User: The target is a thioesterase from a Planctomycetota bacterium.

Target sequence: MPAQTHRIRVRYAETDQMGVAHHAAFVTWLEEARIAWMRSNGLSYRDIEASGTMMPVVDVHVIYKRPAKFDDVLEFVTTAKASGPSRVVFATTISRGGDQLAVAEVTIAAVDAAGKPIRIPAEILPLFTA

Starting nanobody, numbered sequentially: QVQLQESGGGVVGPGGSLRLACAFSGRIDNIDNVAWFRQTPGEERDFVAAIRLRDGSTSYGDFVEGRFTITRDNAKNTVNLQMNFLKPEDTADYYCAATEEDEDGDFTTYWGQGTQVTVSS

The two are predicted to dock like this:
């Protein structure tokens, strides 16, 4: 599926006294970008969960290159790809005006209501391929 | 290596029926999943129906409400979507997607070109 661009303006509450965003803020922003990617493809966590499939985050890997600062407008460009039968990797590049601030991968896993791994549901699998 | 050809679209009145077909050719041994999606211009894509070829299990989008049936014909290498009790809101381009799983567990999806369904009075 195509990459999705999501934009976030850095809020004062997310920064330290020098106006630099805390590294943990990126994890929250990555969740927003993942949800935006899913919605752009007609998916919602709520609907997936109502059908009996849970997709928890099982890994977050962020490489920080440059700081984000208060009032920056950040662009999150996200793609998604199945990684084996039960996992999806969301790859995101985070930039400010063409200047790359971070790169990240967030992995989610398909599980049933009891937490047992299951195959990615057939209704969503085609969206997570090349 | 996999080619899809959709057929069966057309114009029908409300309450009518259409049967869409998705025919596969090429190297089809590793196809795991076949699904139908639909899209109206300016709107997001909707999931319609899917069949998993290994066990025949099926799933349907909520808006289907029991009106559509997805089936596989192994002899013809086709997957069919029987659409009954069609409504104007079912008007869309319908796309078939076949997903292949390779030996390494990687997935590739092949998309058809689409077939138009129009439901009008």
């Amino acid at each position: 599926m195509p990459a999705q661009t999501h934009r976030i303006r850095v809020r004062y509450a997310e920064t330290d006294q020098m106006g630099v965003a805390h590294h943990a803020a990126f994890v929250t922003w990555l969740e927003e970008a993942r949800i935006a990617w899913m919605r752009s493809n007609g998916l919602s966590y709520r609907d997936i969960e109502a059908s009996g499939t849970m997709m928890p985050v099982v890994d977050v890997h962020v490489i920080y290159k440059r700081p984000a600062k208060f009032d920056d407008v950040l662009e999150f460009v996200t793609t998604a790809k199945a990684s084996g039968p039960s996992r999806v990797v969301f790859a995101t590049t985070i930039s400010r005006g063409g200047d790359q601030l971070a790169v990240a991968e967030v992995t989610i896993a398909a599980v049933d209501a009891a937490g047992k791994p299951i195959r990615i549901p057939a209704e969503i699998l085609p969206l997570f391929t090349a | 290596q996999v080619q899809l050809q959709e057929s069966g679209g057309g114009v029908v009145g409300p309450g009518g029926s259409l049967r869409l077909a998705c025919a596969f050719s090429g190297r089809i041994d590793n196809i795991d999943n076949v699904a139908w999606f639909r899209q109206t211009p300016g709107e997001e894509r909707d999931f319609v129906a899917a069949i998993r070829l290994r066990d025949g299990s099926t799933s349907y989008g909520d808006f289907v409400e029991g009106r559509f049936t997805i089936t596989r014909d192994n002899a013809k290498n086709t997957v069919n979507l029987q659409m009954n009790f069609l409504k104007p809101e079912d008007t869309a381009d319908y796309y078939c997607a076949a997903t292949e799983e390779d030996e390494d567990g990687d997935f590739t999806t092949y998309w058809g070109q689409g077939t138009q369904v129009t439901v009008s009075s």

Model: All structures and binding changes here are computed predictions, unconfirmed by measurement.

User: What is the expected binding outcome of the first step, A50V/T109F?

Model: Probably diminished binding, so the starting design remains the running best. The binder's Ala50, in CDR2, rests against target Ala122, while its Thr109, in CDR3, touches target Pro126 and hydrogen-bonds to Thr129. Both replacements add bulk, and phenylalanine lacks threonine's hydroxyl. The variant has no reliable modelled placement, and neither replacement can be blamed individually.

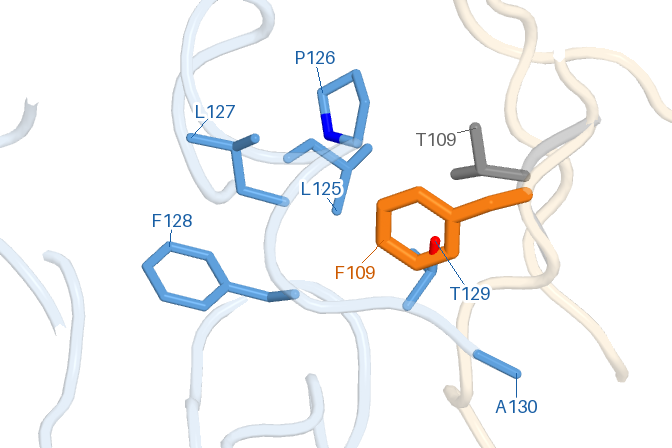
T109F overlaid on the earlier pose near Pro126 and Thr129, with the old side chain gray, the new one orange and target residues blue. These views use one predicted model apiece and draw its polar contacts as dashes; some don't hold up in repeat predictions, and the text doesn't count them.

User: Does T109Y sacrifice binding strength?

Model: Yes, predicted strength is sacrificed, and Thr109 stays. Tyrosine has a hydroxyl, but at the far end of a large ring, where it is unlikely to reproduce threonine's short reach to target Thr129. That is an inference, since the variant's position is uncertain.

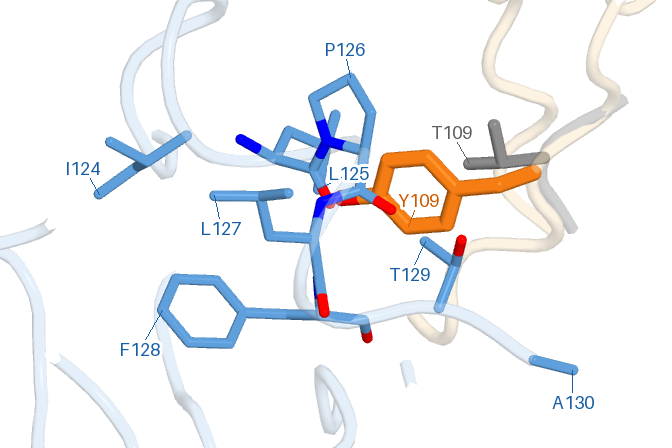
T109Y overlaid on the earlier pose beside target Pro126 and Thr129.

User: Tighter or looser binding after T99V?

Model: Neither, really, in the prediction, so it is not kept. Valine resembles threonine with a methyl in place of the hydroxyl. This CDR3 residue keeps its contact with target Leu125 and adds Pro126. Binder Arg52 also gains contact with target Ala122, but binder Asn33 loses its hydrogen bond to that residue's backbone, so the changes may cancel.

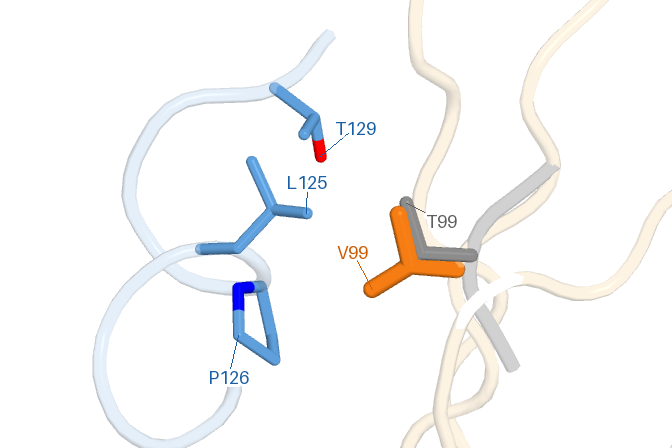
T99V with target Leu125, Pro126 and Thr129.

User: How would you classify the effect of A97Y on binding?

Model: Decreased, as predicted, and it is dropped. The binder's Ala97, at the base of CDR3, only grazes target Pro126. A larger residue could in principle close that gap, but the tyrosine variant finds no convincing binding position. The ring may be too big for the space.

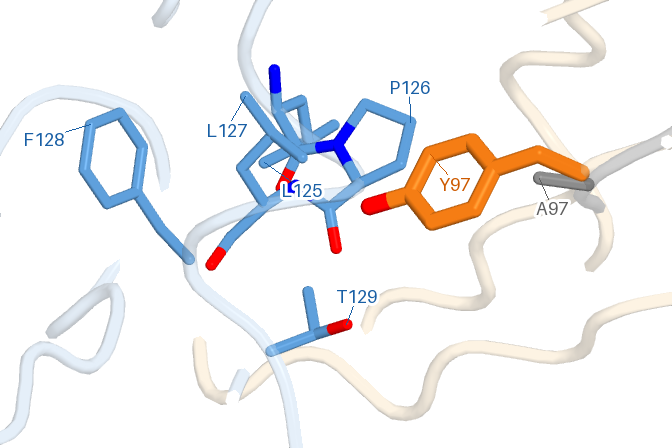
A97Y overlaid on the earlier pose near target Leu125 and Pro126.

User: Is D32S/T109L expected to increase affinity?

Model: No, a decrease is expected, and neither replacement is kept. The binder's Asp32, in CDR1, has only marginal contact with target Arg119, and serine removes its charge. Leucine at 109 cannot make side-chain hydrogen bonds to target Thr129. The complex is too uncertain to interpret, and although the result fits a preference for Thr109, either replacement could contribute.

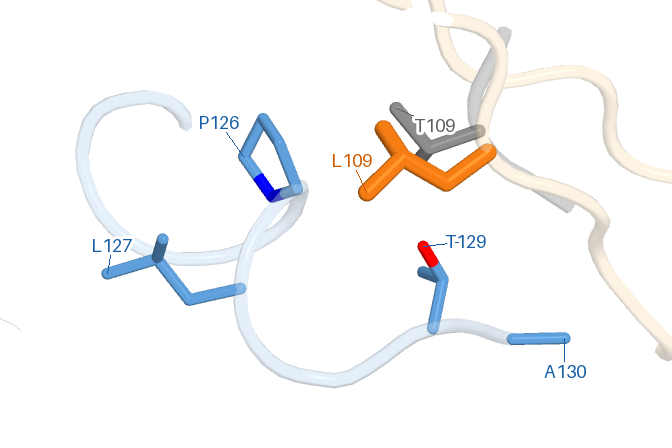
T109L overlaid on the earlier pose near target Pro126, Thr129 and Ala130.

User: If we make R52D, do we lose affinity?

Model: Yes, predicted affinity falls, so Arg52 stays. This CDR2 arginine sits near target Arg119, a like charge, but also hydrogen-bonds to the backbone of target Ile120. Reversing the charge looks attractive, yet leaves no dependable model of the complex. Aspartate may be too short to reach this surface.

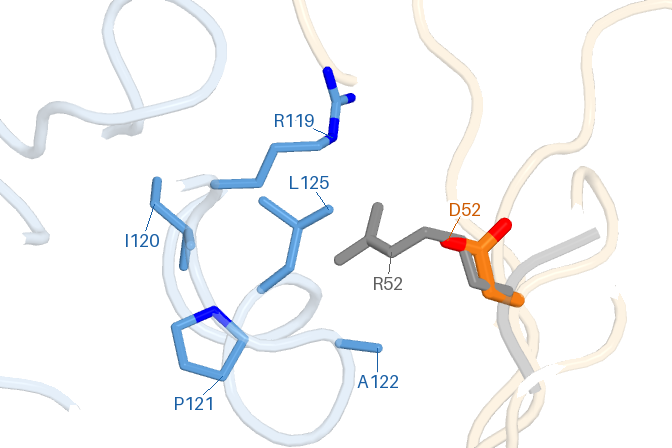
R52D with target Arg119, Ile120 and Ala122.

User: What outcome is expected from F107D?

Model: Probably diminished binding, and it is set aside. The binder's Phe107, in CDR3, lies against target Ala82, Pro85, Leu125 and Thr129, a largely nonpolar patch. The variant cannot be placed with confidence, plausibly because aspartate covers little of that patch and its charge is costly to bury.

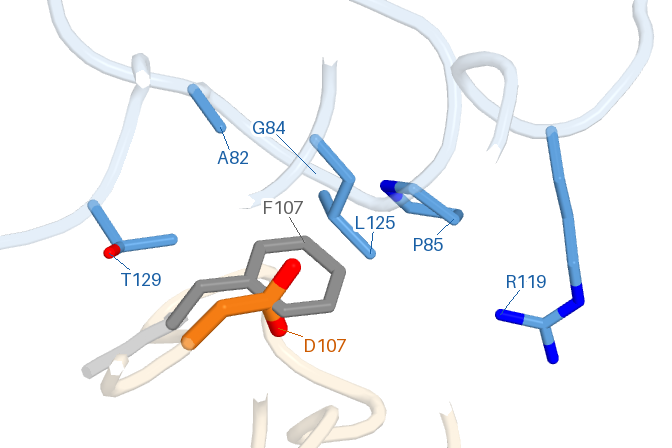
F107D with target Ala82, Pro85, Leu125 and Thr129.

User: Does N33L cost binding strength?

Model: No, predicted strength improves, making this the running best. The binder's Asn33, in CDR1, touches target Ala122 and hydrogen-bonds to its backbone. Leucine gives up the bond but contacts Ala122, Leu125 and Pro126, while framework Glu44 gains contact with target Gly42. A nonpolar side chain of similar size seems to suit this hydrophobic surface better.

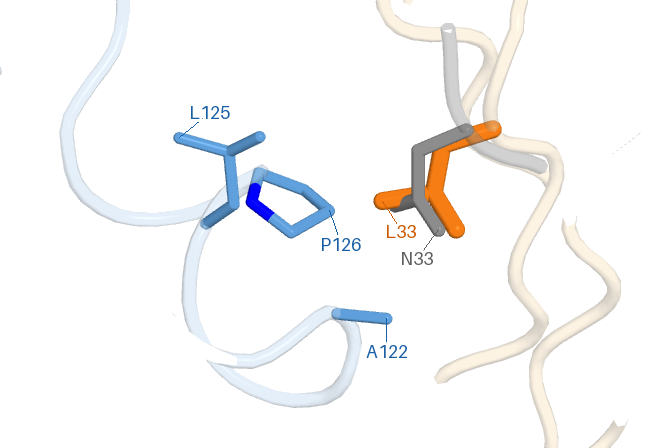
N33L with target Ala122, Leu125 and Pro126.

User: Tighter or looser after adding D32Y?

Model: Tighter, by prediction, and it joins N33L in the running best. Here the binder's Asp32 has no consistent target contact. Tyrosine reaches target Arg119 and Leu125 and hydrogen-bonds to the arginine, although binder Leu33 loses touch with Leu125. A long aromatic side chain with a polar tip appears well matched to this mixed surface.

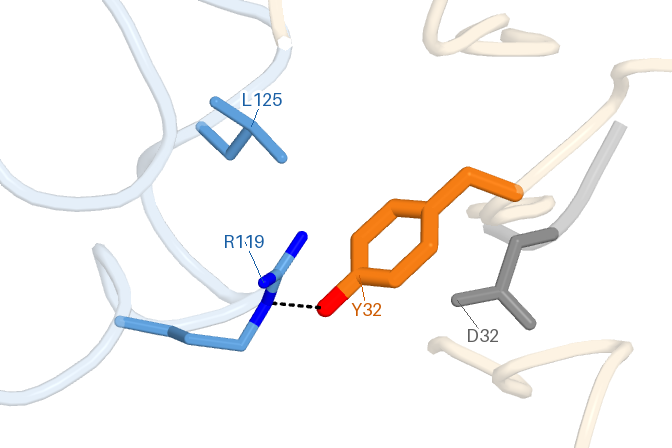
D32Y with target Arg119 and Leu125.

User: How would you classify the effect of S59G/F107N?

Model: Greatly decreased predicted binding, so both are discarded. The binder's Ser59, in CDR2, now just brushes target Ala122 and Glu123, while Phe107 covers target Pro85 and Leu125. Glycine adds flexibility, and asparagine puts a small polar group in place of the ring. No trustworthy arrangement emerges. Losing the ring is a plausible cause, but the effects cannot be separated.

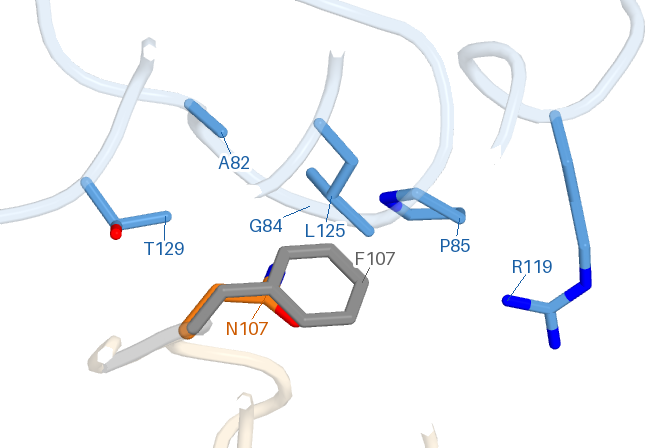
F107N with target Pro85, Leu125 and Thr129.

User: Is L33F expected to increase affinity?

Model: No, a large decrease is expected, and Leu33 stays. It fits against target Ala122 and Pro126, whereas the phenylalanine variant has no well-defined position. Since leucine improves on asparagine, the likely lesson is that this site welcomes nonpolar character but lacks room for a rigid ring.

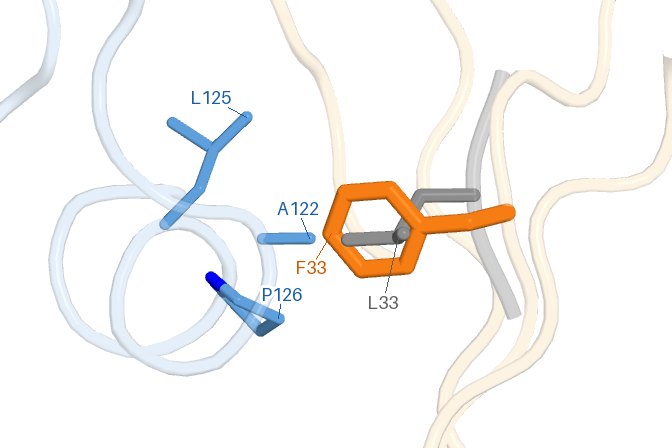
L33F with target Ala122, Leu125 and Pro126.

User: If we make F107I, do we lose affinity?

Model: Yes, predicted affinity falls sharply, so Phe107 is retained. Isoleucine is also hydrophobic, yet the modelled complex becomes unreliable. Together with the polar replacements here, this suggests that target Pro85 and Leu125 favor the reach and flat face of a ring, beyond hydrophobicity alone.

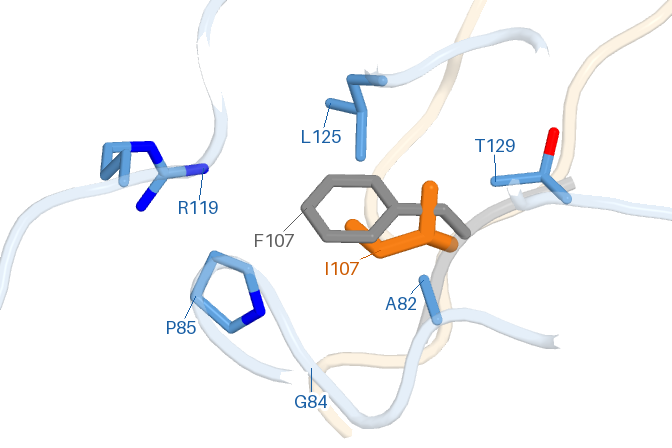
F107I with target Pro85, Leu125 and Thr129.

User: What is the expected outcome of A97Y on the current running best?

Model: Probably much diminished binding, and it is dropped again. The binder's Ala97 still only skims target Pro126, and tyrosine again leaves the placement unresolved. The CDR1 replacements do not rescue it, which fits a local shortage of space.

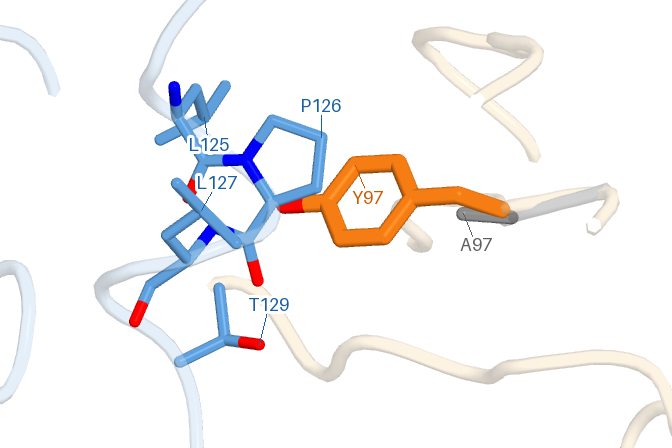
A97Y overlaid on the earlier pose near target Pro126 and Thr129.

User: Does G105S sacrifice binding strength?

Model: No, predicted strength is roughly preserved, but without a gain it is not carried forward. The binder's Gly105, in CDR3, lightly touches target Gly84 and Pro85. Serine makes firmer contact with Pro85, while binder Thr109 loses its close fit against target Thr129, apparently an even trade.

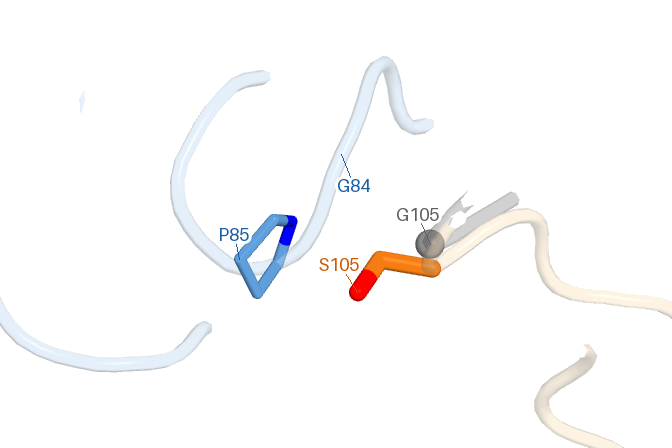
G105S with target Gly84 and Pro85.

User: Tighter or looser binding after R52Y?

Model: Tighter, in the prediction, and this becomes the running best. The binder's Arg52 now only grazes target Ile120, Pro121 and Ala122. Tyrosine instead lies against target Arg119, which also gains a salt bridge from binder Asp55 and a hydrogen bond from Ser57. Framework Phe47 picks up target Ala122, though binder Tyr32 loses Arg119 and Leu33 loses Pro126. Tyrosine probably helps by removing the like charge while keeping the bulk that aspartate lacks.

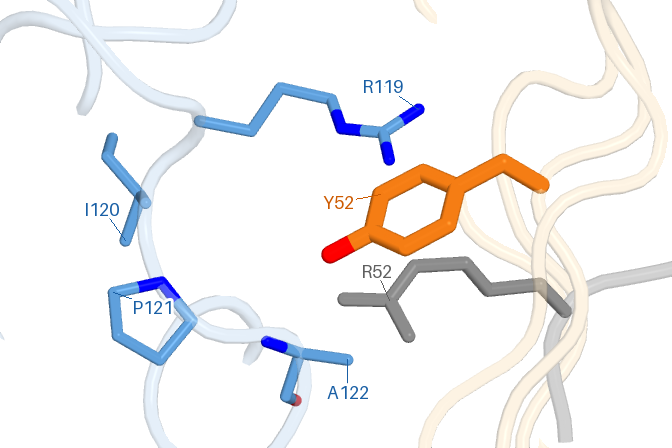
R52Y with target Arg119, Ile120, Pro121 and Ala122.

User: How would you classify the effect of R54D/T99V?

Model: Increased predicted binding, and both enter the running best. The binder's Arg54, in CDR2, has no lasting target contact, whereas aspartate forms a salt bridge with target Arg119. Val99 turns threonine's faint contact with target Leu125 into a closer one, while framework Trp111 loses target Pro126. T99V alone makes little difference in the starting design, which hints at the salt bridge, but neither replacement is isolated in this background.

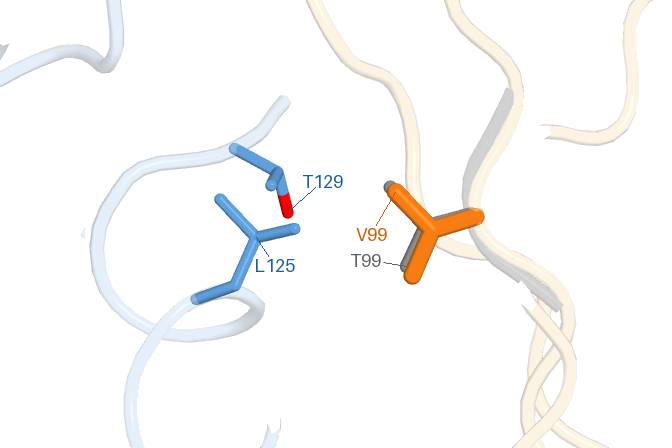
T99V with target Leu125 and Thr129.

User: Is Y52R expected to increase affinity?

Model: No, a large decrease is expected, so Tyr52 stays. Arginine still touches target Arg119 and regains the hydrogen bond to the Ile120 backbone, but brings like charges together again. Binder Leu33 gains target Leu125, and Val99 and Thr109 gain contacts with Pro126. Meanwhile binder Tyr32, Phe37 and Phe47 lose target Pro85, Glu123 and Ala122, respectively. Repulsion and a shifted fit probably outweigh the new contacts.

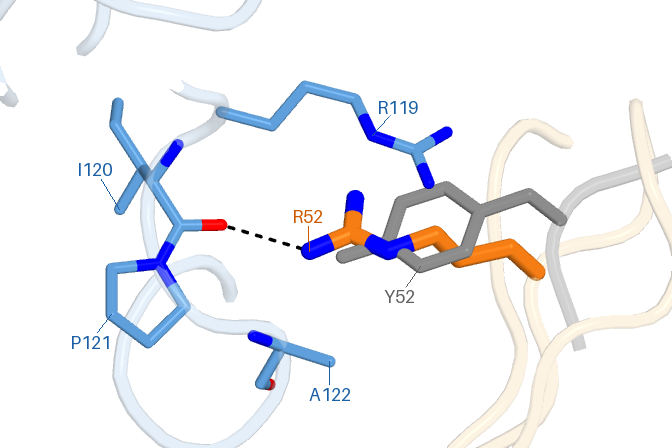
Y52R with target Arg119, Ile120 and Ala122.

User: Which design is best overall?

Model: The one carrying D32Y/N33L/R52Y/R54D/T99V, which has a confidently modelled interface and is predicted to bind far better than the start.

Final sequence: QVQLQESGGGVVGPGGSLRLACAFSGRIDNIYLVAWFRQTPGEERDFVAAIYLDDGSTSYGDFVEGRFTITRDNAKNTVNLQMNFLKPEDTADYYCAAVEEDEDGDFTTYWGQGTQVTVSS

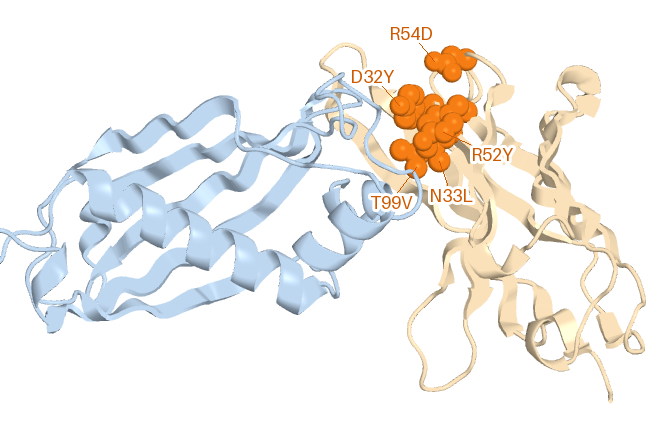
The final complex, with the target pale blue, the binder pale orange and side chains that differ from the start as orange spheres.

User: What does this target want from a binder?

Model: The predictions favor surrounding target Arg119 with complementary CDR2 side chains: an aromatic Tyr52, acidic Asp54 and Asp55, and a hydrogen-bonding Ser57. They also favor well-sized nonpolar cover from target Ala122 to Pro126, supplied by binder Leu33, Val99 and framework Phe37 and Phe47, with Tyr32 spanning target Pro85 and Leu125.

In CDR3, they favor the Phe107 ring against target Ala82, Pro85 and Leu125, and the small, polar Thr109 bonding to target Thr129. In the final model, binder Asp106 also forms a salt bridge with target Lys81, and the loop's backbone hydrogen-bonds to target Gly84 and Ala130.

The predictions argue against arginine or aspartate at binder position 52, large rings at 33, 97 or 109, and giving up the ring at 107.